A lone tyrosine stood out in the binding site of the target, a DUF3240 domain-containing protein from Methylophilaceae. It led into a loop of alanines and glycines, near a helix bearing acidic side chains.

Target sequence: MECLLTIFAPPALEEALVDWLLEEERIHGFSTAEIFGHGERESGMTLLEQVAGRQRRVQFLVQTDAAMAADMIRHLREHYAGAGLHYLLTPVIEGGRI

Starting minibinder, 80 residues: RRVTAPDYELIYLRKAELDGVEYYKALMRNKNLSADDPDVTRDQLFVVVYARIDDDGEVVAIVADLNGRVIDLTLPVRID

Predicted complex (target, then binder):
């Protein structure tokens, strides 16, 4: 089953996660975006982030299959537990190129 | 090269530049703390170390948290 794995990471993890994803042959591409999370305060927020009520993150979008997505989630848990990563796994109804 | 420090393990290493000066950028995790401990914070678990060897052969290092904030942590960093 084709899936979209979305990862939200602290900025300091960007380079490690990018290099990890680039080295994985089963992944045929991914994209990143700088985003700002809104919600509950976390430790380590700057004063500006606390005032704005938002937190800077890097979003990864990885289109893959369910087996690879499971392997990726396991990798994230093994190496980055406690680092503040979030993920969503969603089905892809249809993907293609134009 | 390897970047090492007591009580930390290296997760990821890359060369970086800061104000035209080349550094090793090391993502490190405290190997003596557990993510499952409710008293342990993210800033205690992970640090980013920016390290270089100066002209005298000494290691110069700056330590930051995962959000890029420099923290006051003395860490005896080695570059091998």
């Amino acid at each position: 089953m084709e899936c979209l794995l979305t990862i939200f990471a602290p900025p300091a993890l960007e380079e490690a996660l990018v290099d990890w994803l680039l080295e994985e042959e089963r992944i045929h591409g991914f994209s990143t975006a700088e985003i700002f999370g809104h919600g509950e305060r976390e430790s380590g927020m700057t004063l500006l982030e606390q005032v704005a009520g938002r937190q800077r993150r890097v979003q990864f979008l990885v289109q893959t299959d369910a087996a690879m997505a499971a392997d990726m989630i396991r990798h994230l848990r093994e190496h980055y537990a406690g680092a503040g990563l979030h993920y969503l796994l969603t089905p892809v109804i249809e993907g293609g190129r134009i | 090269r390897r970047v090492t420090a007591p009580d930390y393990e290296l997760i990821y290493l890359r060369k970086a530049e800061l104000d035209g000066v080349e550094y090793y950028k090391a993502l490190m995790r405290n190997k003596n703390l557990s993510a499952d401990d409710p008293d342990v914070t993210r800033d205690q678990l992970f640090v980013v170390v920016y390290a270089r060897i100066d002209d005298d052969g000494e290691v110069v290092a700056i330590v930051a948290d995962l959000n890029g904030r420099v923290i006051d942590l003395t860490l005896p960093v080695r570059i091998d």

All structures here were predicted, and every verdict on binding was computed from them rather than measured. Each round compared one mutation with the incumbent, the best design up to that point.

## Round 1: Arg42→Gly

Arg42, in a binder loop, formed a salt bridge with target Glu42, hydrogen-bonded to the Ala83 backbone and lay against Ala83 and Gly84. It also sat near the like-charged target Arg57. Per the model, Arg42→Gly probably did not alter affinity. Glycine only grazed target Gly82, suggesting that arginine's attractions had been roughly offset by its costs.

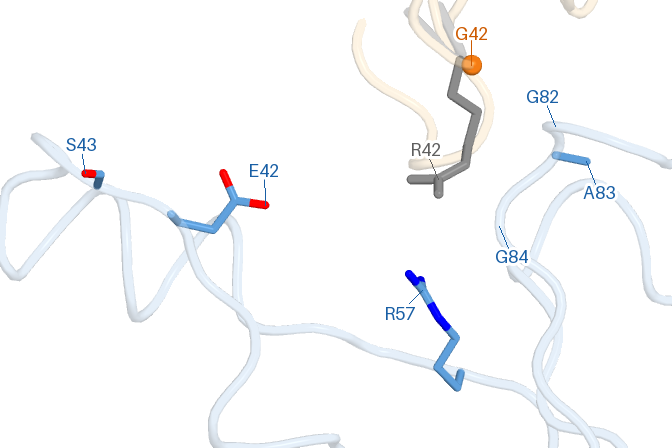
Arg42→Gly near target Glu42, Arg57 and Ala83, with the old side chain gray, the new residue orange and target residues blue. Throughout, dashed lines are the polar contacts of just the one model drawn; a bond that most other predictions lack is treated as absent in the text.

## Round 2: Arg42→Trp

The same arginine, with its links to target Glu42 and Ala83, gave way to a large aromatic. With Arg42→Trp introduced, predicted affinity fell. No reliable binding pose emerged, perhaps because the rigid indole was too bulky for this spot.

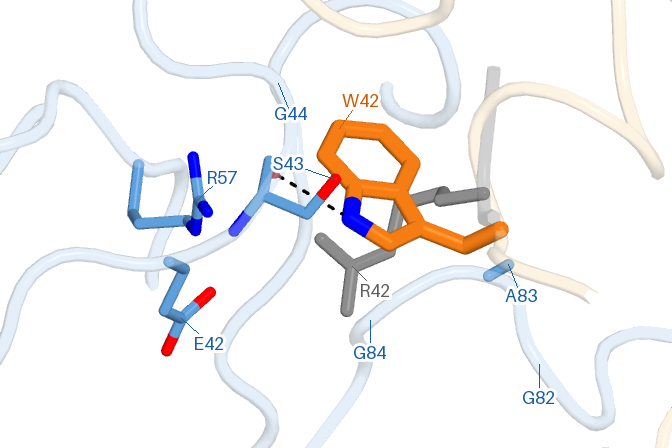
Arg42→Trp beside target Glu42, Arg57 and Ala83.

## Round 3: Arg42→Lys

Lysine kept the positive charge that had paired with target Glu42. Checked in silico, Arg42→Lys looked like a wash. Lysine touched target Ala83 and remained near Arg57, but made neither the salt bridge nor the hydrogen bond, so neither seemed essential.

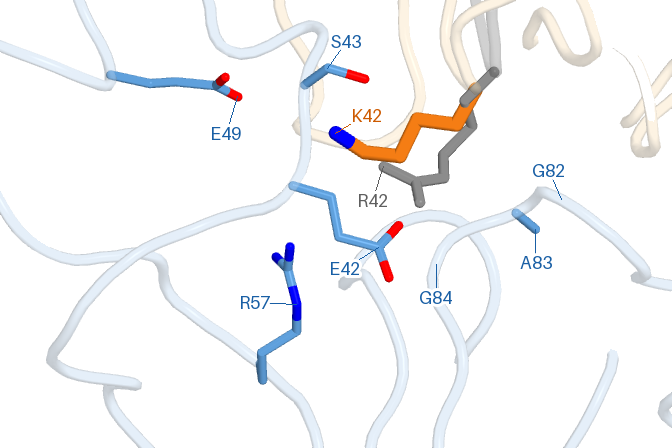
Arg42→Lys with target Glu42, Glu49, Arg57 and Ala83.

## Round 4: Arg42→His

Histidine put a compact ring where arginine had reached target Glu42, Ala83 and Gly84. The model indicated that Arg42→His probably left affinity unchanged. Only the packing against Ala83 remained. As with glycine, relief from the repulsion of target Arg57 may have balanced the lost bonds.

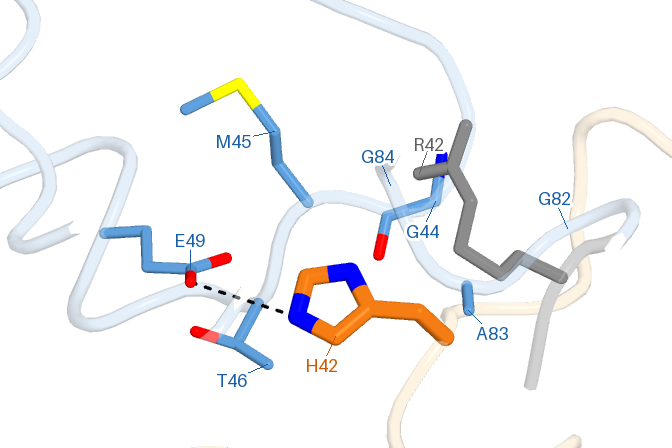
Arg42→His with target Gly82, Ala83 and Gly84.

## Round 5: Ala35→Thr

Binder Ala35, a loop residue, rested against target Ala81. With Ala35→Thr in place, computed affinity held steady. Threonine met the same alanine, and its extra atoms apparently found nothing useful to do.

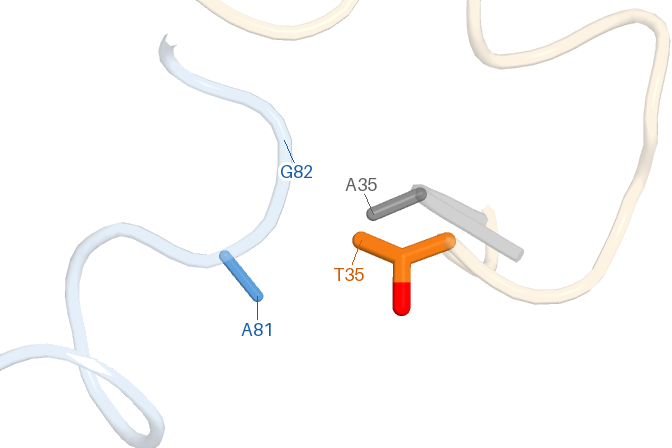
Ala35→Thr next to target Ala81 and Gly82.

## Round 6: Thr41→Val

Binder Thr41 sat in a loop and had no consistent contact with the target. In silico, Thr41→Val looked like a severe downgrade, and the starting design remained the incumbent. The variant could not be placed with confidence. Interface contacts did not explain this, though the threonine hydroxyl may have helped shape the binder's own loop.

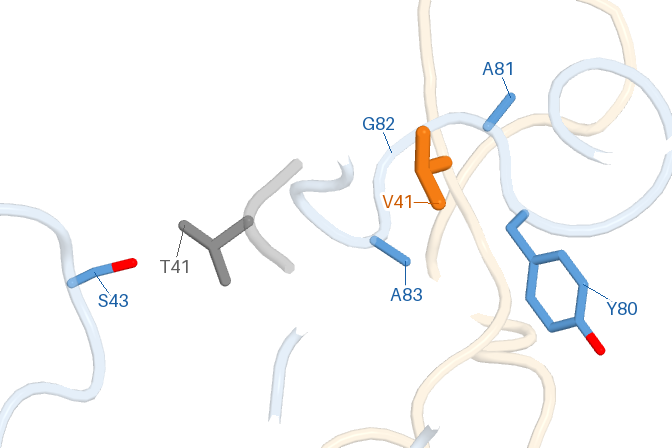
Thr41→Val laid onto the earlier design's pose, near target Ser43, Tyr80 and Gly82.

## Round 7: Arg14→Ser

On the binder's second strand, Arg14 leaned on Glu15 of the target helix and formed a salt bridge with Asp19. Per the model, Arg14→Ser probably boosted affinity, and this variant became the incumbent. Serine hydrogen-bonded to Glu15, while binder Arg69 picked up a contact with target Thr46. Arg14 had switched its salt bridge to Glu15 in rounds 1, 4 and 5, so it may have been too mobile to repay the cost of ordering a long side chain.

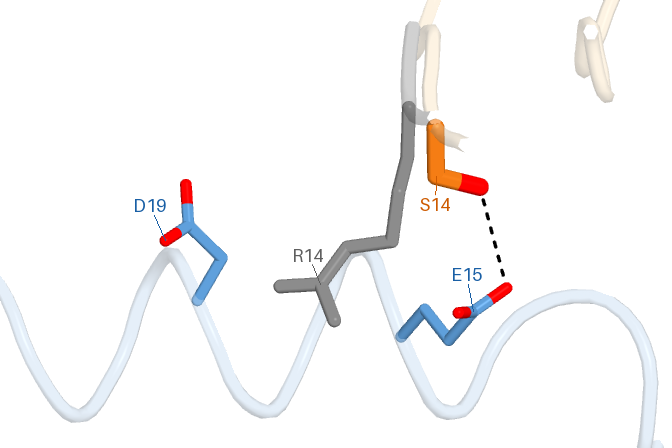
Arg14→Ser facing target Glu15 and Asp19.

## Round 8: Asn67→Arg

Asn67, in a binder loop, hydrogen-bonded to target Arg57. With Asn67→Arg introduced, predicted affinity fell sharply. The complex had no dependable arrangement, plausibly because a neutral partner for Arg57 had become a longer, repelling cation.

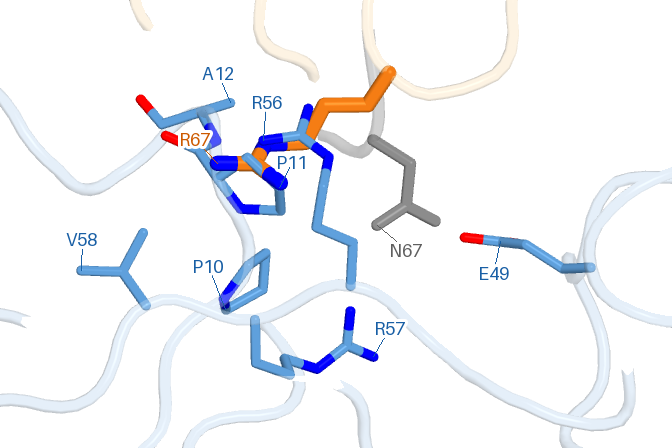
Asn67→Arg laid onto the earlier design's pose, near target Glu49, Arg56 and Arg57.

## Round 9: Tyr12→Met

Tyr12, on the binder's second strand, lay across target Glu15, Ala16 and Asp19. Checked computationally, Tyr12→Met looked like a major step down. No trustworthy pose remained. Methionine is hydrophobic, but its flexible chain probably could not stand in for a flat ring against the helix.

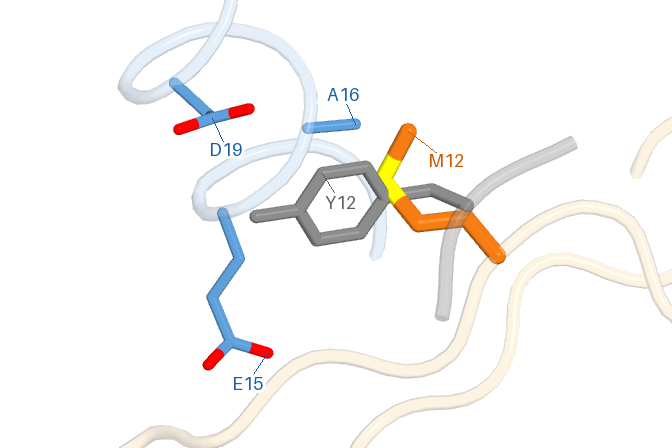
Tyr12→Met laid onto the earlier design's pose, with target Glu15, Ala16 and Asp19.

## Round 10: Leu66→Ile

From a binder loop, Leu66 nestled among target Pro10, Ala12 and Ala83 and shared a backbone-to-backbone hydrogen bond with Ala12. According to the model, Leu66→Ile probably lowered affinity. Isoleucine kept those neighbors and added target Leu13, but lost the hydrogen bond. Branching closer to the main chain may have nudged the backbone out of alignment.

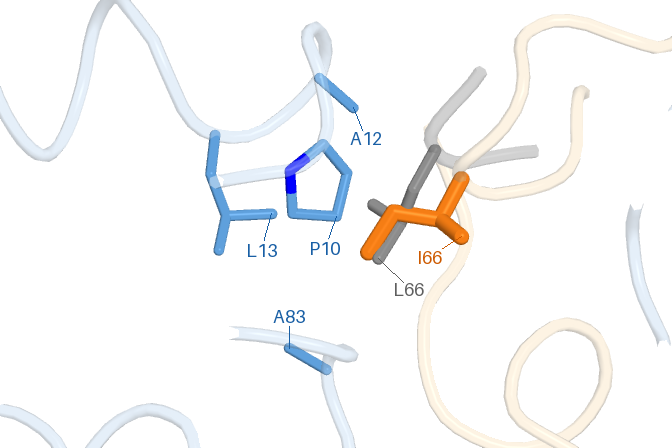
Leu66→Ile among target Pro10, Ala12, Leu13 and Ala83.

## Round 11: Ser14→Tyr

The incumbent's Ser14 hydrogen-bonded to target Glu15. With Ser14→Tyr introduced, modelled affinity dropped. Tyrosine pressed against Glu15 without bonding to it, presumably because its hydroxyl sat too far from the strand to take over serine's role.

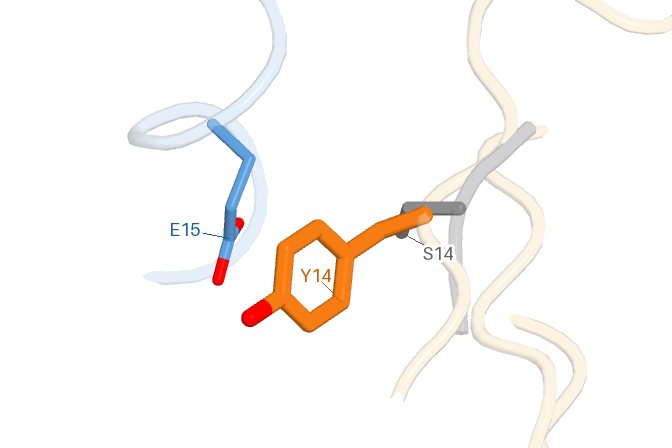
Ser14→Tyr beside target Glu15.

## Round 12: Phe46→Val

Phe46, on the binder's fourth strand, met the site's lone tyrosine, target Tyr80, along with Gly82 and Ala83. In silico, Phe46→Val looked like a steep downgrade. The binder's placement became uncertain, and valine was probably too short to cover this loop, whose small residues leave room for a broad side chain.

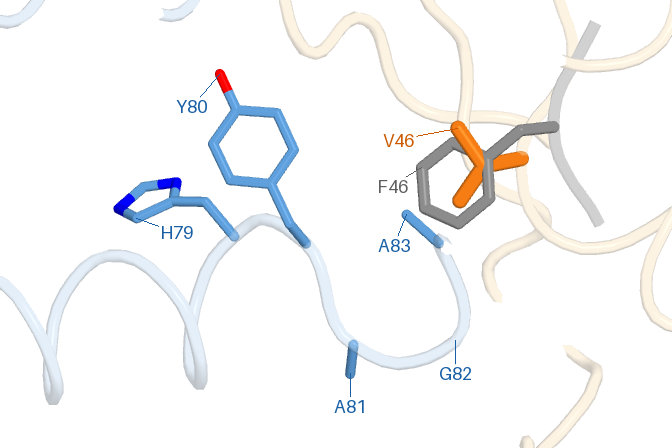
Phe46→Val with target Tyr80, Gly82 and Ala83.

## Round 13: Tyr12→Arg

Arginine brought a positive charge to where binder Tyr12 touched target Glu15, Ala16 and Asp19. Per the model, Tyr12→Arg probably lowered affinity a great deal. No convincing complex formed, suggesting that charge complementarity with the two acids could not replace the ring's fit.

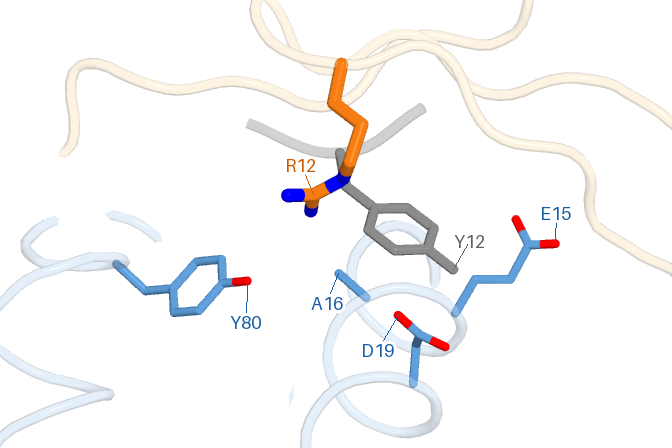
Tyr12→Arg laid onto the earlier design's pose, with target Glu15, Ala16, Asp19 and Tyr80.

## Round 14: Lys25→Arg

Lys25, on the binder's third strand, formed a salt bridge with target Glu15. After Lys25→Arg, predicted affinity stayed level, so lysine was retained. Arginine preserved the bridge and added a hydrogen bond to the target Ala12 backbone. Elsewhere, binder Arg42 gained a bond to the target Gly82 backbone and binder Arg69 left target Thr46. The charge common to both residues seemed to be what mattered.

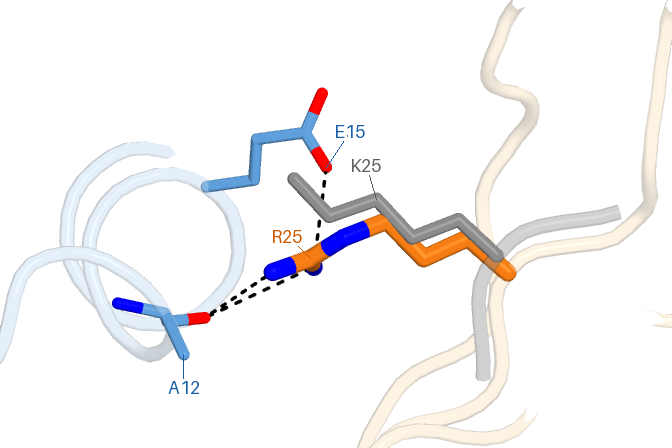
Lys25→Arg near target Ala12 and Glu15.

## Round 15: Tyr12→Lys

Lysine offered a slimmer cation in place of the binder ring covering target Glu15, Ala16 and Asp19. Checked in silico, Tyr12→Lys looked like a heavy loss. Like methionine and arginine, it yielded no credible pose, strengthening the inference that this position depended on tyrosine's shape.

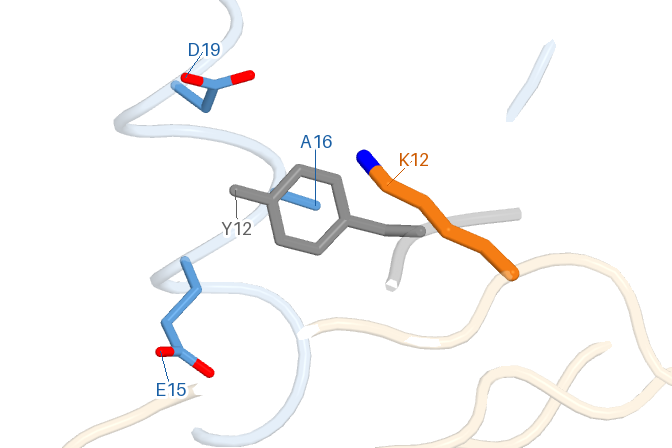
Tyr12→Lys laid onto the earlier design's pose, with target Glu15, Ala16 and Asp19.

## Round 16: Arg42→Gln

Binder Arg42 still paired with target Glu42 and bonded to the Ala83 backbone, close to the positive Arg57. By the model's estimate, Arg42→Gln probably raised affinity, and it joined Ser14 in the incumbent. Glutamine kept the hydrogen bond and packing at Ala83, although the salt bridge, the Gly84 contact and binder Arg69's contact with target Thr46 were lost. Alone among the replacements tried here, it both shed the repulsion and preserved the backbone bond, which may explain its advantage.

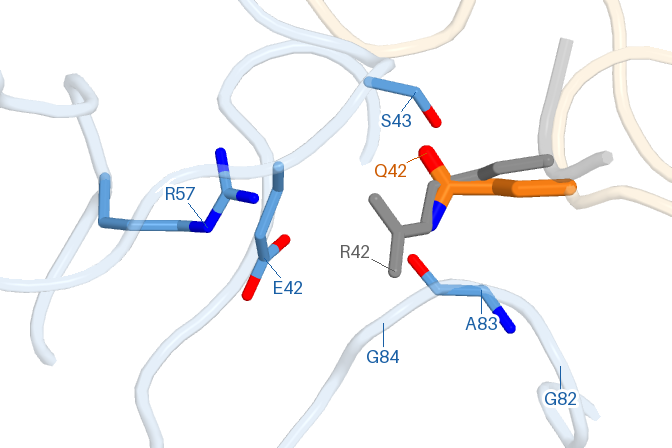
Arg42→Gln with target Glu42, Arg57 and Ala83.

## Round 17: Phe46→Trp

Tryptophan enlarged the binder ring that lay against target Tyr80, Gly82 and Ala83. With Phe46→Trp introduced, predicted affinity rose, and the mutation was kept. Tryptophan gave up Gly82 but stayed against Tyr80 and Ala83 and hydrogen-bonded to the target Ala81 backbone. Its indole NH, a donor that phenylalanine lacks, likely added a polar anchor to the aromatic packing.

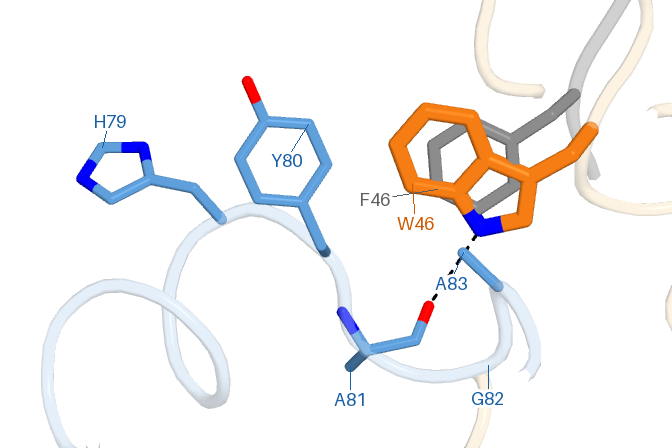
Phe46→Trp with target Tyr80, Ala81 and Ala83.

## The resulting design

The best design carried Arg14→Ser/Arg42→Gln/Phe46→Trp. It ranked far above the start in the predictions, with a confidently modelled interface.

Final sequence: RRVTAPDYELIYLSKAELDGVEYYKALMRNKNLSADDPDVTQDQLWVVVYARIDDDGEVVAIVADLNGRVIDLTLPVRID

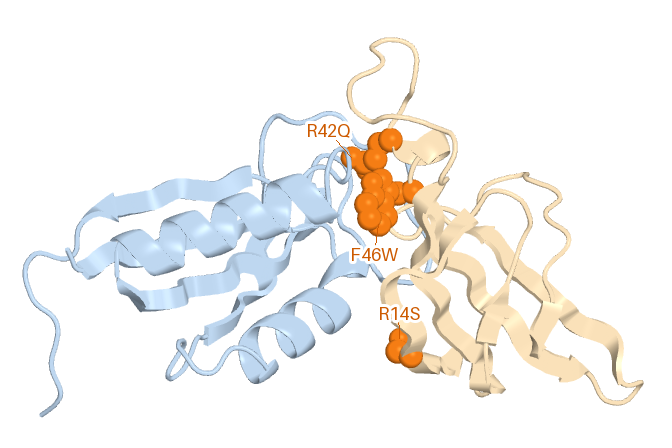
The whole final complex, with the target pale blue, the binder pale orange and the side chains that differ from the start as orange spheres.

The predictions favored a binder with an aromatic anchor on each part of the site. Binder Tyr12 covered the acidic helix and hydrogen-bonded to target Asp19, while Trp46 engaged target Tyr80 and the adjoining backbone. Around them, the preferred residues were neutral hydrogen bonders: a small Ser14 for target Glu15, Gln42 for the target Ala83 backbone and Asn67 for target Arg57. Leucine suited binder position 66, combining hydrophobic packing with a backbone bond. Either lysine or arginine served at position 25, and alanine or threonine at 35.

The same predictions argued against flexible chains at binder position 12, even positively charged ones, and against tyrosine at 14, tryptophan at 42, valine at 46, isoleucine at 66 and arginine at 67. They also favored keeping Thr41, although it made no steady contact with the target.